Fitting a nanobody to a cyanobacterial metal-binding protein

The site on this metal-binding protein from cyanobacteria posed a problem of mixed chemistry. Its helices displayed leucine and isoleucine side chains close to glutamates and aspartates, with a tryptophan and an arginine on a nearby loop. A binder had to cover the greasy parts without stripping water from charged groups and leaving them unpaired. The structures and binding effects described here were all predicted from computer models, not measured.

Target sequence: MAQHVLIVCEACGSDKKTPGDTPGKRLMRQLQVLHQQWPRRAELDLETTGCLCVCDRPCAIAFVGTHKPSFLFGDLSPETSAEDLLIAAELYLDKADGMVPAYDLPLPLRSRRIARIPAAP

Starting nanobody: QVQLQESGGGLVQAGGSLRLSCAASGITISDYMVAWYRQTPGKQRERIAIIYPSGSIHYVDSVKGRFTISRDDAKNTMYLQMNSLIPEDTAVYYCNLYTIGDLRISDFWGRGTQVTVSS

Computed backbone of the complex, before any changes:
């Protein structure tokens, strides 16, 4: 079975006043609440990473799937993006080639995709 | 009170067509993802078609090219056009409204309509 993962940057947008509760960590908690209820949860792993090299555009996430291009998103609200990201995950899973046109994304995500990284040969 | 009611099921010969309808009351379908599922006895329900909020449509491979999902927001009704039916399509068909909001996944189900395809 092809493996898919949603990777959340937990370090981006860190505030020295509250270093343990970054925007990325808040977003991950919301994703976990939805993921636990989601019938397709076995098809997508949720993971964190320390950095996706877009620290000036928090929150940042990446969709990665076997034989699919990877997609980097930034400027995501930690409080409101989790639901739209789960819809985007369903689209990413459903597209066999992983190519999700911008029109198919939830409206708040359409302008926040930063990069497409082609699948490894 | 939300109610979804399927209609249009029945017995049909292989190669035939049916059009399923699902009328919604107590809810406006325009902001929901709409989907059709089917279930054979002893198996889990399978989602066979979905319309996402953007209007993007996905079908499972077993029905792609033969089935068409659609919605009529003015009539608050969704449809499944089923062409080139085969005996393997025999199942109870359910309409489904699906939404994600307030950190909850919520859905509404119809009571199902039987489709039987004879050879």
């Amino acid at each position: 079975m092809a493996q898919h993962v949603l990777i959340v940057c937990e370090a981006c947008g860190s505030d020295k006043k509250t270093p343990g509760d970054t925007p990325g960590k808040r977003l991950m908690r919301q994703l976990q609440v939805l993921h636990q209820q989601w019938p397709r949860r076995a098809e997508l792993d949720l993971e964190t990473t320390g950095c996706l090299c877009v620290c000036d555009r928090p929150c940042a996430i990446a969709f990665v799937g076997t034989h699919k291009p990877s997609f980097l998103f930034g400027d995501l609200s930690p409080e409101t993006s989790a639901e739209d990201l789960l819809i985007a995950a369903e689209l990413y899973l459903d597209k066999a080639d992983g190519m999700v046109p911008a029109y198919d994304l939830p409206l708040p995500l359409r302008s926040r995709r930063i990069a497409r990284i082609p699948a490894a040969p | 009170q939300v109610q979804l009611q399927e209609s249009g099921g029945g017995l049909v010969q292989a190669g035939g067509s049916l059009r399923l309808s699902c009328a919604a009351s107590g809810i406006t379908i325009s902001d929901y993802m709409v989907a059709w599922y089917r279930q054979t006895p002893g198996k889990q329900r399978e989602r066979i078609a979905i319309i996402y909020p953007s209007g993007s449509i996905h079908y499972v491979d077993s029905v792609k090219g033969r089935f068409t999902i659609s919605r009529d927001d003015a009539k608050n009704t969704m449809y499944l056009q089923m062409n080139s039916l085969i005996p393997e399509d025999t199942a109870v068909y359910y309409c489904n409204l699906y939404t994600i909001g307030d950190l909850r996944i919520s859905d509404f189900w119809g009571r199902g309509t039987q489709v039987t395809v004879s050879s």

Residues are numbered sequentially along each chain, not by an antibody convention. In the starting model, the binder's framework residue Arg47 formed salt bridges with target Glu90 and Asp94, while lying near the like charge of target Arg40. Of the binding loops, CDR1 reached target Ile87, CDR2 met target Glu90, Leu91, Asp94 and Asp104, and CDR3 lay across the surface around target Leu34, Gln37 and Glu83.

Every swap was made in the binder. Each mutant was built on the working design, the best so far, and replaced it only if predicted to bind better. Otherwise all its swaps were dropped.

1. For the binder carrying D102E and I105F, predicted association with the target was disfavored relative to the working design. In CDR3, Glu102 kept the backbone hydrogen bond to target Glu83. Phe105 retained isoleucine's contacts with target Gln37 and Trp38 and also reached target Leu34 and Leu86. The contacts did not explain the loss, a reminder that touching more residues need not mean fitting better.

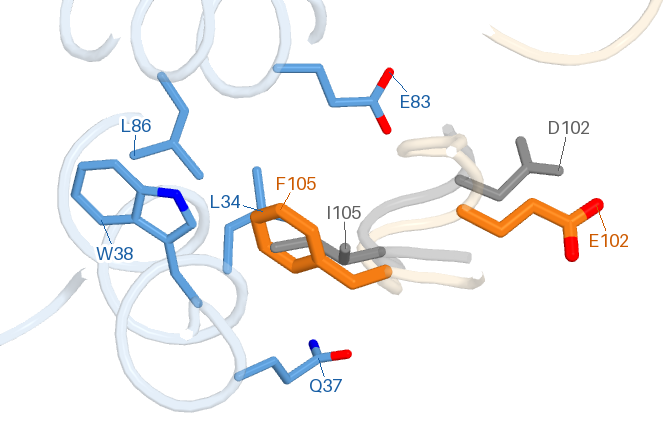
I105F and D102E near target Leu34, Gln37, Trp38, Glu83 and Leu86, with old side chains gray, new ones orange and target residues blue. Only one of the repeated predictions is pictured each time, with dashes for its possible hydrogen bonds; the text goes by what most predictions agree on, which may be fewer bonds.

2. With Y52T and S54T in place, predicted binding was far weaker than for the working design. The mutant could not be placed reliably on the target. In CDR2, Tyr52 had lain against target Glu90 and Leu91 and hydrogen-bonded to target Glu90 and Asp94, while Ser54 bonded to the backbone of target Asp104. Threonine keeps a hydroxyl but probably lacked tyrosine's reach, though either swap could have contributed.

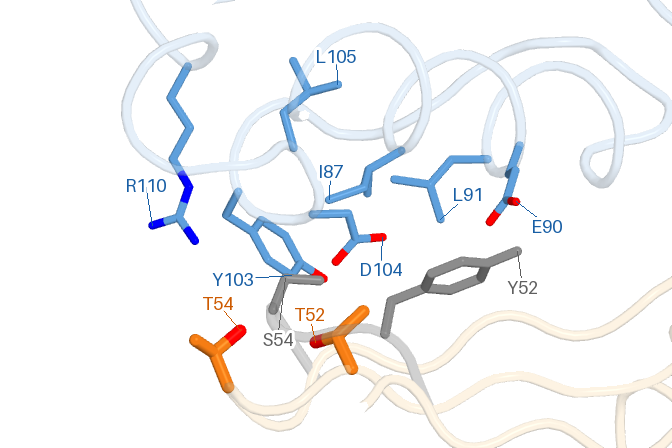
Y52T and S54T near target Ile87, Glu90, Leu91 and Asp104.

3. Next came H58Y, D102E and L103G, and predicted affinity worsened. In CDR2, Tyr58 traded histidine's bond to the backbone of target Asp94 for bonds to target Lys95 and Asp104, and Glu102 still bonded to target Glu83. Gly103 in CDR3 kept its own backbone bond to that glutamate but lost leucine's contact with target Gln30 and Leu34 and the bond to target Gln37. Uncovering this patch plausibly outweighed any gain.

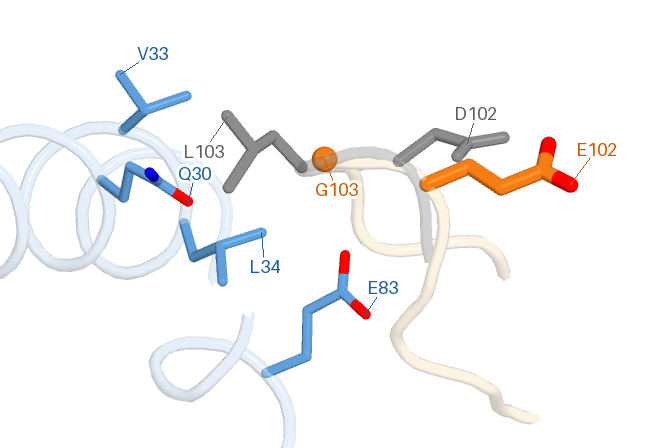
L103G and D102E near target Gln30, Val33, Leu34 and Glu83.

4. Modelled binding by the Y52W/G101N mutant trailed that of the working design. Trp52 still covered target Glu90 and Leu91, but the hydrogen bonds to target Glu90 and Asp94 disappeared. Position 101 in CDR3 only grazed target Glu83, before and after. The likelier cause was therefore the missing tyrosine hydroxyl, a good donor for carboxylates.

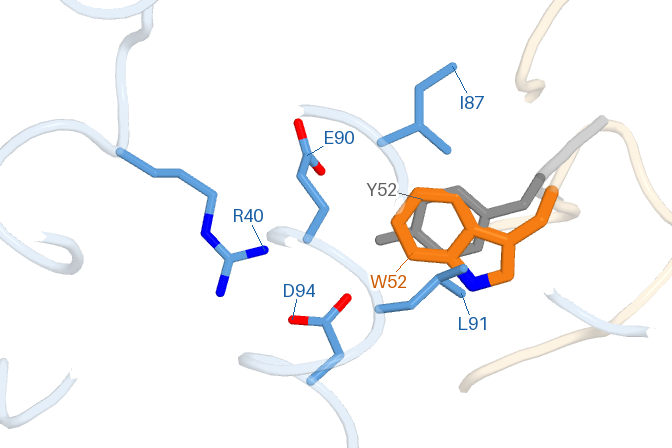
Y52W near target Ile87, Glu90, Leu91 and Asp94.

5. Between the working design and the I50L/I100P mutant, the predictions favored the working design by a wide margin. No dependable complex emerged for the mutant. Ile50 in CDR2 had hardly reached target Glu90, whereas Ile100 in CDR3 had nestled against target Leu34, Glu83 and Leu86. Proline offers less nonpolar reach and restricts the backbone, making it the more obvious suspect.

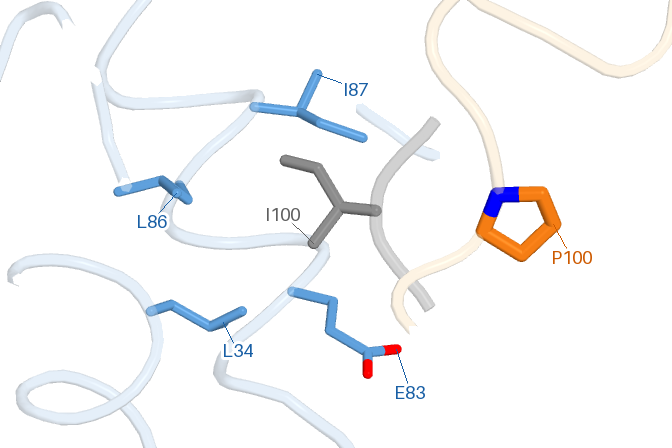
I100P, overlaid on the earlier design's pose, near target Leu34, Glu83, Leu86 and Ile87.

6. For the binder carrying R104F and I105P, computed association was strongly disfavored relative to the working design. Its placement was uncertain. The binder's Arg104 had only brushed target Leu34 and Gln37, but Ile105 had rested against target Gln37 and Trp38 and made a backbone hydrogen bond to the glutamine. Proline has no amide hydrogen and could have disrupted that arrangement.

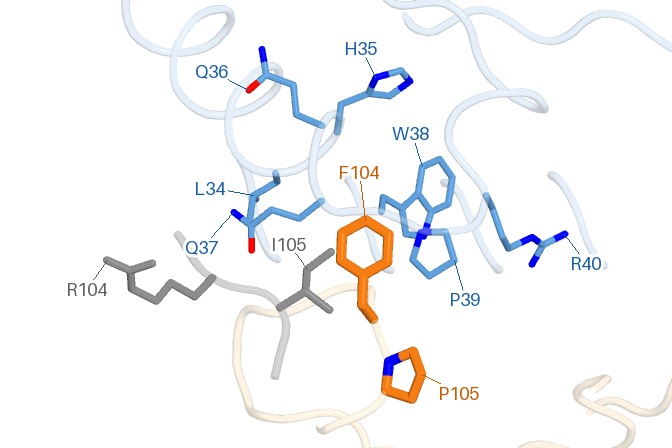
I105P and R104F, overlaid on the earlier design's pose, near target Leu34, Gln37, Trp38 and Pro39.

7. With M33V, Y52F and G101R in place, binding was predicted to be much weaker than for the working design. The modelling gave no trustworthy arrangement. Met33 in CDR1 had contacted target Ile87, which a shorter valine might miss, and Gly101 had been marginal. Phe52, like tryptophan earlier, lacked the hydroxyl that served target Glu90 and Asp94, but it could not be blamed alone.

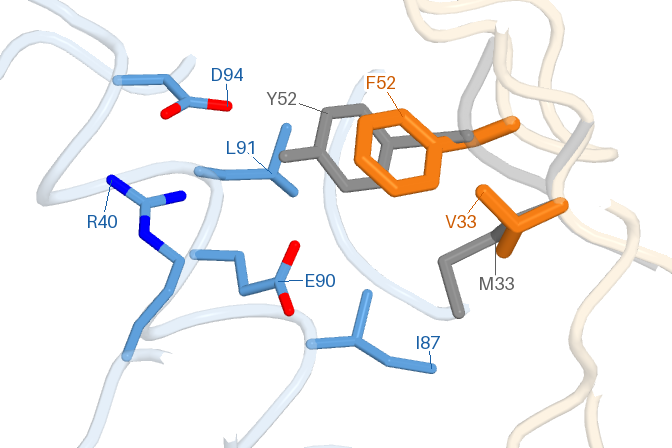
Y52F and M33V, overlaid on the earlier design's pose, near target Ile87, Glu90, Leu91 and Asp94.

8. The swaps L103F and I105V followed, and predicted affinity fell sharply. The mutant found no convincing position on the target. Leu103 had fitted against target Gln30 and Leu34, and Ile105 against target Gln37 and Trp38. Both replacements were hydrophobic, one larger and one smaller, suggesting that this surface was sensitive to shape as well as greasiness.

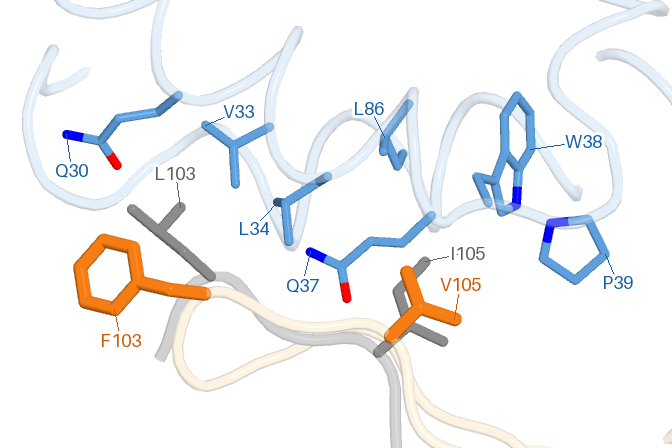
L103F and I105V near target Gln30, Leu34, Gln37 and Trp38.

9. Predicted binding by the S56L/G101K/S106T mutant surpassed that of the working design, and all three swaps were carried forward. In CDR2, Leu56 gave up serine's hydrogen bond to target Asp104 but stayed against that residue. In CDR3, Lys101 only skimmed target Glu83, and position 106 made no persistent contact either way. Added nonpolar surface or a positive charge near an acidic site might have helped, but the contacts did not settle it.

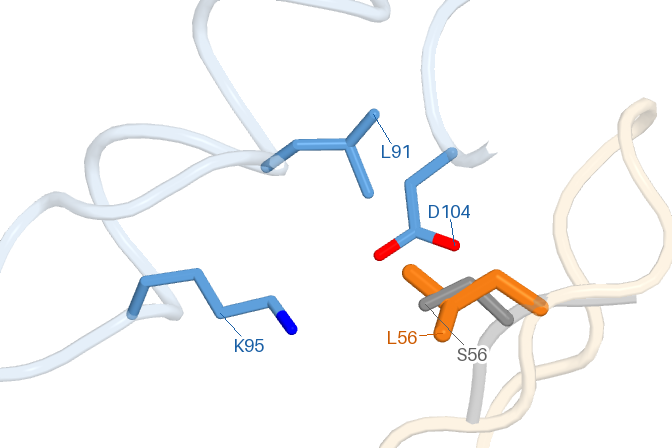
S56L near target Leu91, Lys95 and Asp104.

10. Of the new working design and its H58R/D102N mutant, the working design was the better predicted binder. Arg58 replaced histidine's contacts at target Asp94 with a salt bridge to target Asp104, but approached the like charge of target Lys95. Asn102 preserved the backbone bond to target Glu83. Elsewhere, Tyr52 lost its packing with target Glu90 and its bond to target Asp94, and Ser54 its bond to target Asp104. These costs may have exceeded the salt bridge's worth.

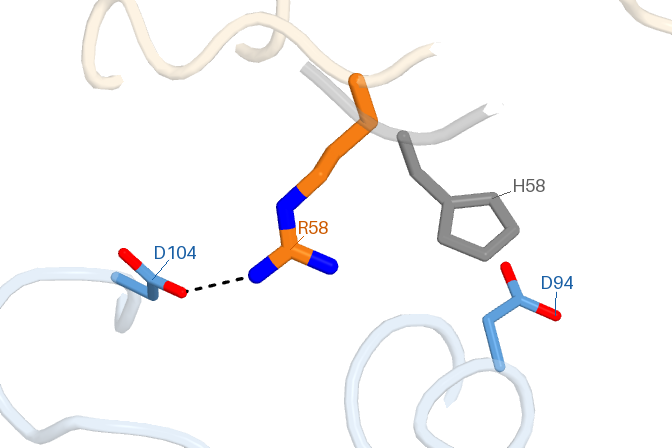
H58R near target Asp94 and Asp104.

11. For the binder carrying M33K and K101R, modelled association was heavily disfavored relative to the working design. Old and new side chains alike made only glancing contact, position 33 with target Ile87 and position 101 with target Glu83. Yet the binder's Tyr52, Pro53 and Ser54 lost contacts with target Glu90, Ile87 and Asp104, respectively. A charge beside the nonpolar isoleucine may have unsettled CDR2 indirectly.

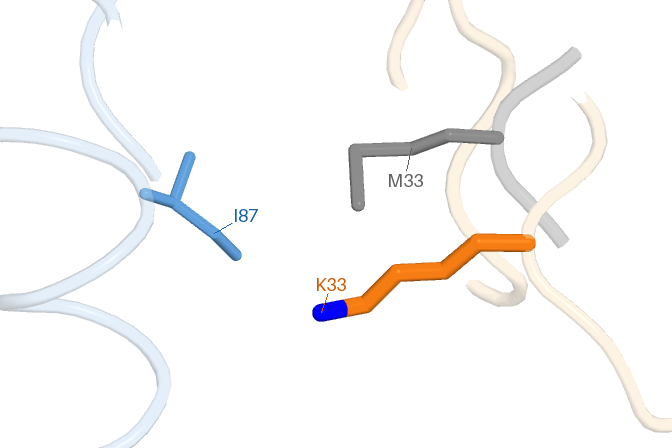
M33K near target Ile87.

12. With H58N and R104F in place, expected binding was weaker than for the working design. The smaller Asn58 scarcely reached target Asp94 and Lys95, giving up histidine's packing and hydrogen bond at the aspartate. Phe104 stayed as peripheral as arginine had been. Tyr52 also lost packing with target Glu90, and Ser54 released target Asp104, so a looser CDR2 seemed the likely cause.

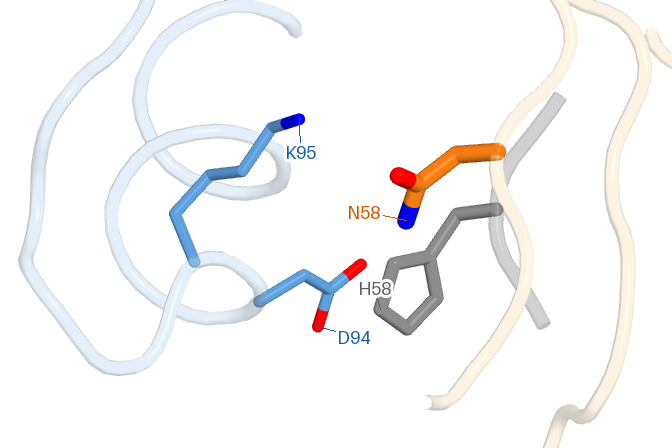
H58N near target Asp94 and Lys95.

13. The swaps Y98M, I100L and L103V were tried together, and predicted affinity dropped steeply. No reliable binding geometry was found. In CDR3, Tyr98 had hydrogen-bonded to target Glu90, which methionine could hardly reproduce. The other swaps looked conservative, but they moved the branch points of side chains that had both met target Leu34. The damage could not be assigned to any one change.

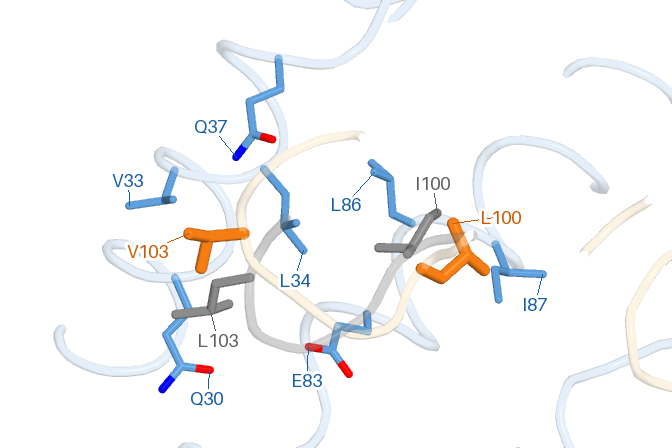
I100L and L103V, overlaid on the earlier design's pose, near target Gln30, Leu34, Glu83 and Leu86.

14. Computed binding by the P53Y/D102N mutant exceeded that of the working design, so both swaps were kept. Tyr53 in CDR2 contacted target Ile87 as proline had, and Asn102 maintained the backbone bond to target Glu83. Although Ser54 let go of target Asp104, the binder's Tyr52, Leu56 and Ile105 gained contact with target Ile87, Leu91 and Leu86, respectively. Broader hydrophobic coverage probably helped. Removing a negative charge near the glutamate might have too, but D102N had not sufficed in mutant 10.

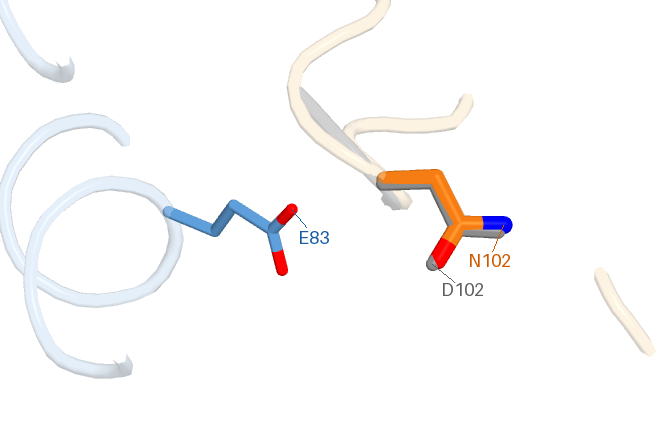
D102N near target Glu83.

15. Between the updated working design and the L103A/I105G/D107S mutant, the working design was predicted to bind far better. The mutant's position could not be established. Asp107 in CDR3 had merely skirted target Pro39, but Leu103 and Ile105 together had covered target Gln30, Leu34, Gln37, Trp38 and Leu86. Alanine and glycine presumably left that surface bare and the loop more flexible.

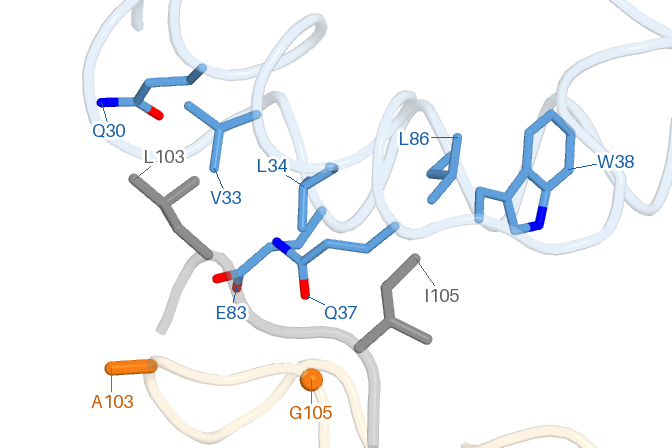
L103A and I105G, overlaid on the earlier design's pose, near target Gln30, Leu34, Gln37, Trp38 and Leu86.

16. For the binder carrying L56I and Y98H, predicted association was less favorable than for the working design. Ile56 stayed beside target Asp104 but exchanged target Leu91 for target Tyr103. His98 still hydrogen-bonded to target Glu90, while losing tyrosine's packing there and its bond to target Trp38. Tyr52 also lost its bond to target Glu90, so the penalty may have come from disturbing CDR2 rather than from replacing Tyr98 itself.

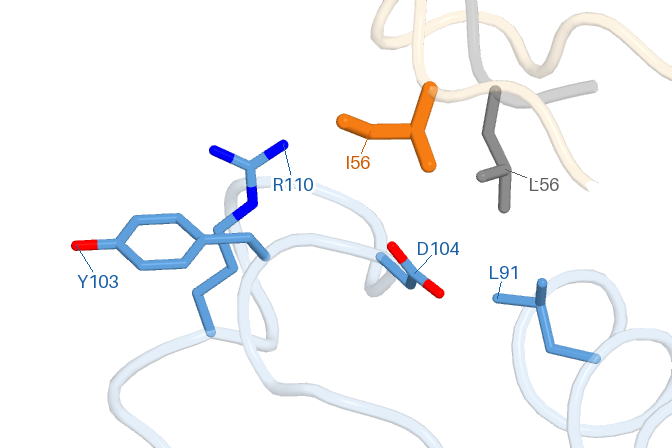
L56I near target Leu91, Tyr103 and Asp104.

17. With H58R and Y98R in place, predicted binding was stronger than for the working design, and both swaps were retained. Arg58 traded contact with target Asp94 for a salt bridge to target Asp104, this time without a close approach to target Lys95. Arg98 abandoned target Trp38 and Glu90 and just grazed target Pro39, while Ile100 and Ile105 lost some contact with the target's leucines. The salt bridge and extra positive charge plausibly compensated. Since H58R had also appeared in mutant 10, its value seemed to depend on context.

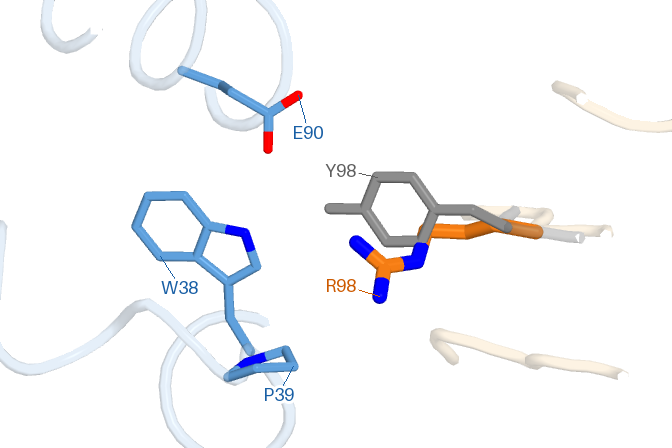
Y98R near target Trp38, Pro39 and Glu90.

18. The swaps R98G and L103A came next, and predicted affinity worsened greatly. The models offered no credible complex. Arg98 had made little direct contact, though glycine removed its charge and could have loosened the loop. Alanine was probably too short to replace leucine against target Gln30 and Leu34, in keeping with the other losses involving this position.

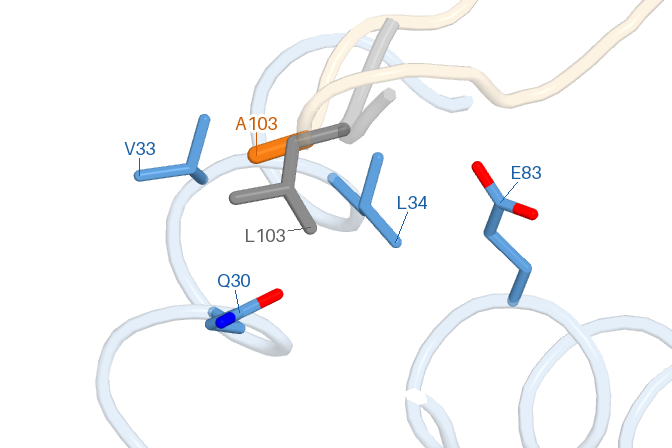
L103A near target Gln30, Val33, Leu34 and Glu83.

The best design overall was mutant 17, which carried P53Y, S56L, H58R, Y98R, G101K, D102N and S106T. It was predicted to bind far better than the starting nanobody, with a confidently modelled interface.

Final sequence: QVQLQESGGGLVQAGGSLRLSCAASGITISDYMVAWYRQTPGKQRERIAIIYYSGLIRYVDSVKGRFTISRDDAKNTMYLQMNSLIPEDTAVYYCNLRTIKNLRITDFWGRGTQVTVSS

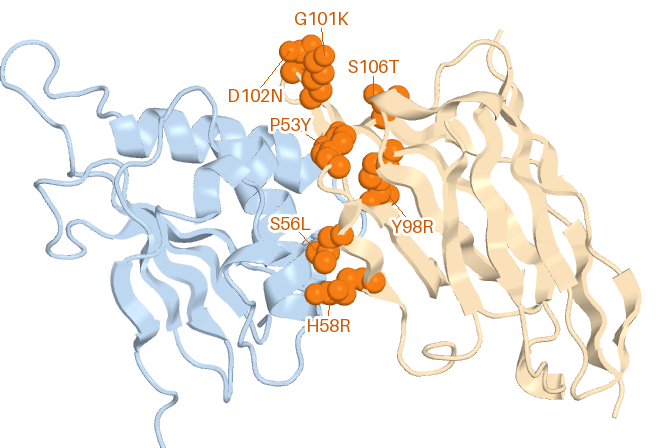
The whole final complex, with the target pale blue, the binder pale orange and side chains that differ from the start shown as orange spheres.

Because swaps always came in groups, the lessons for single positions remained inferences. In CDR3, the predictions favored keeping Ile100, Leu103 and Ile105, branched aliphatic side chains fitted to the surface around target Leu34, Gln37 and Trp38. Backbone hydrogen bonds from binder positions 102, 103 and 105 tied this loop to target Gln37 and Glu83. In CDR2, the predictions favored Tyr52, whose ring covered target Ile87 and Leu91 while its hydroxyl served target Glu90, with Tyr53 and Leu56 extending the nonpolar cover. Positive partners suited the acids: the binder's Arg47, never varied, paired with target Glu90 and Asp94, and Arg58 with target Asp104.

The predictions went against mutants that shrank, enlarged or reshaped binder positions 100, 103 or 105, put proline at 100 or 105, replaced Tyr52, or placed valine or lysine at 33. On the whole, they favored close-fitting hydrophobic side chains over the target's nonpolar patches, with hydrogen-bond donors and arginines positioned to meet the neighboring carboxylates.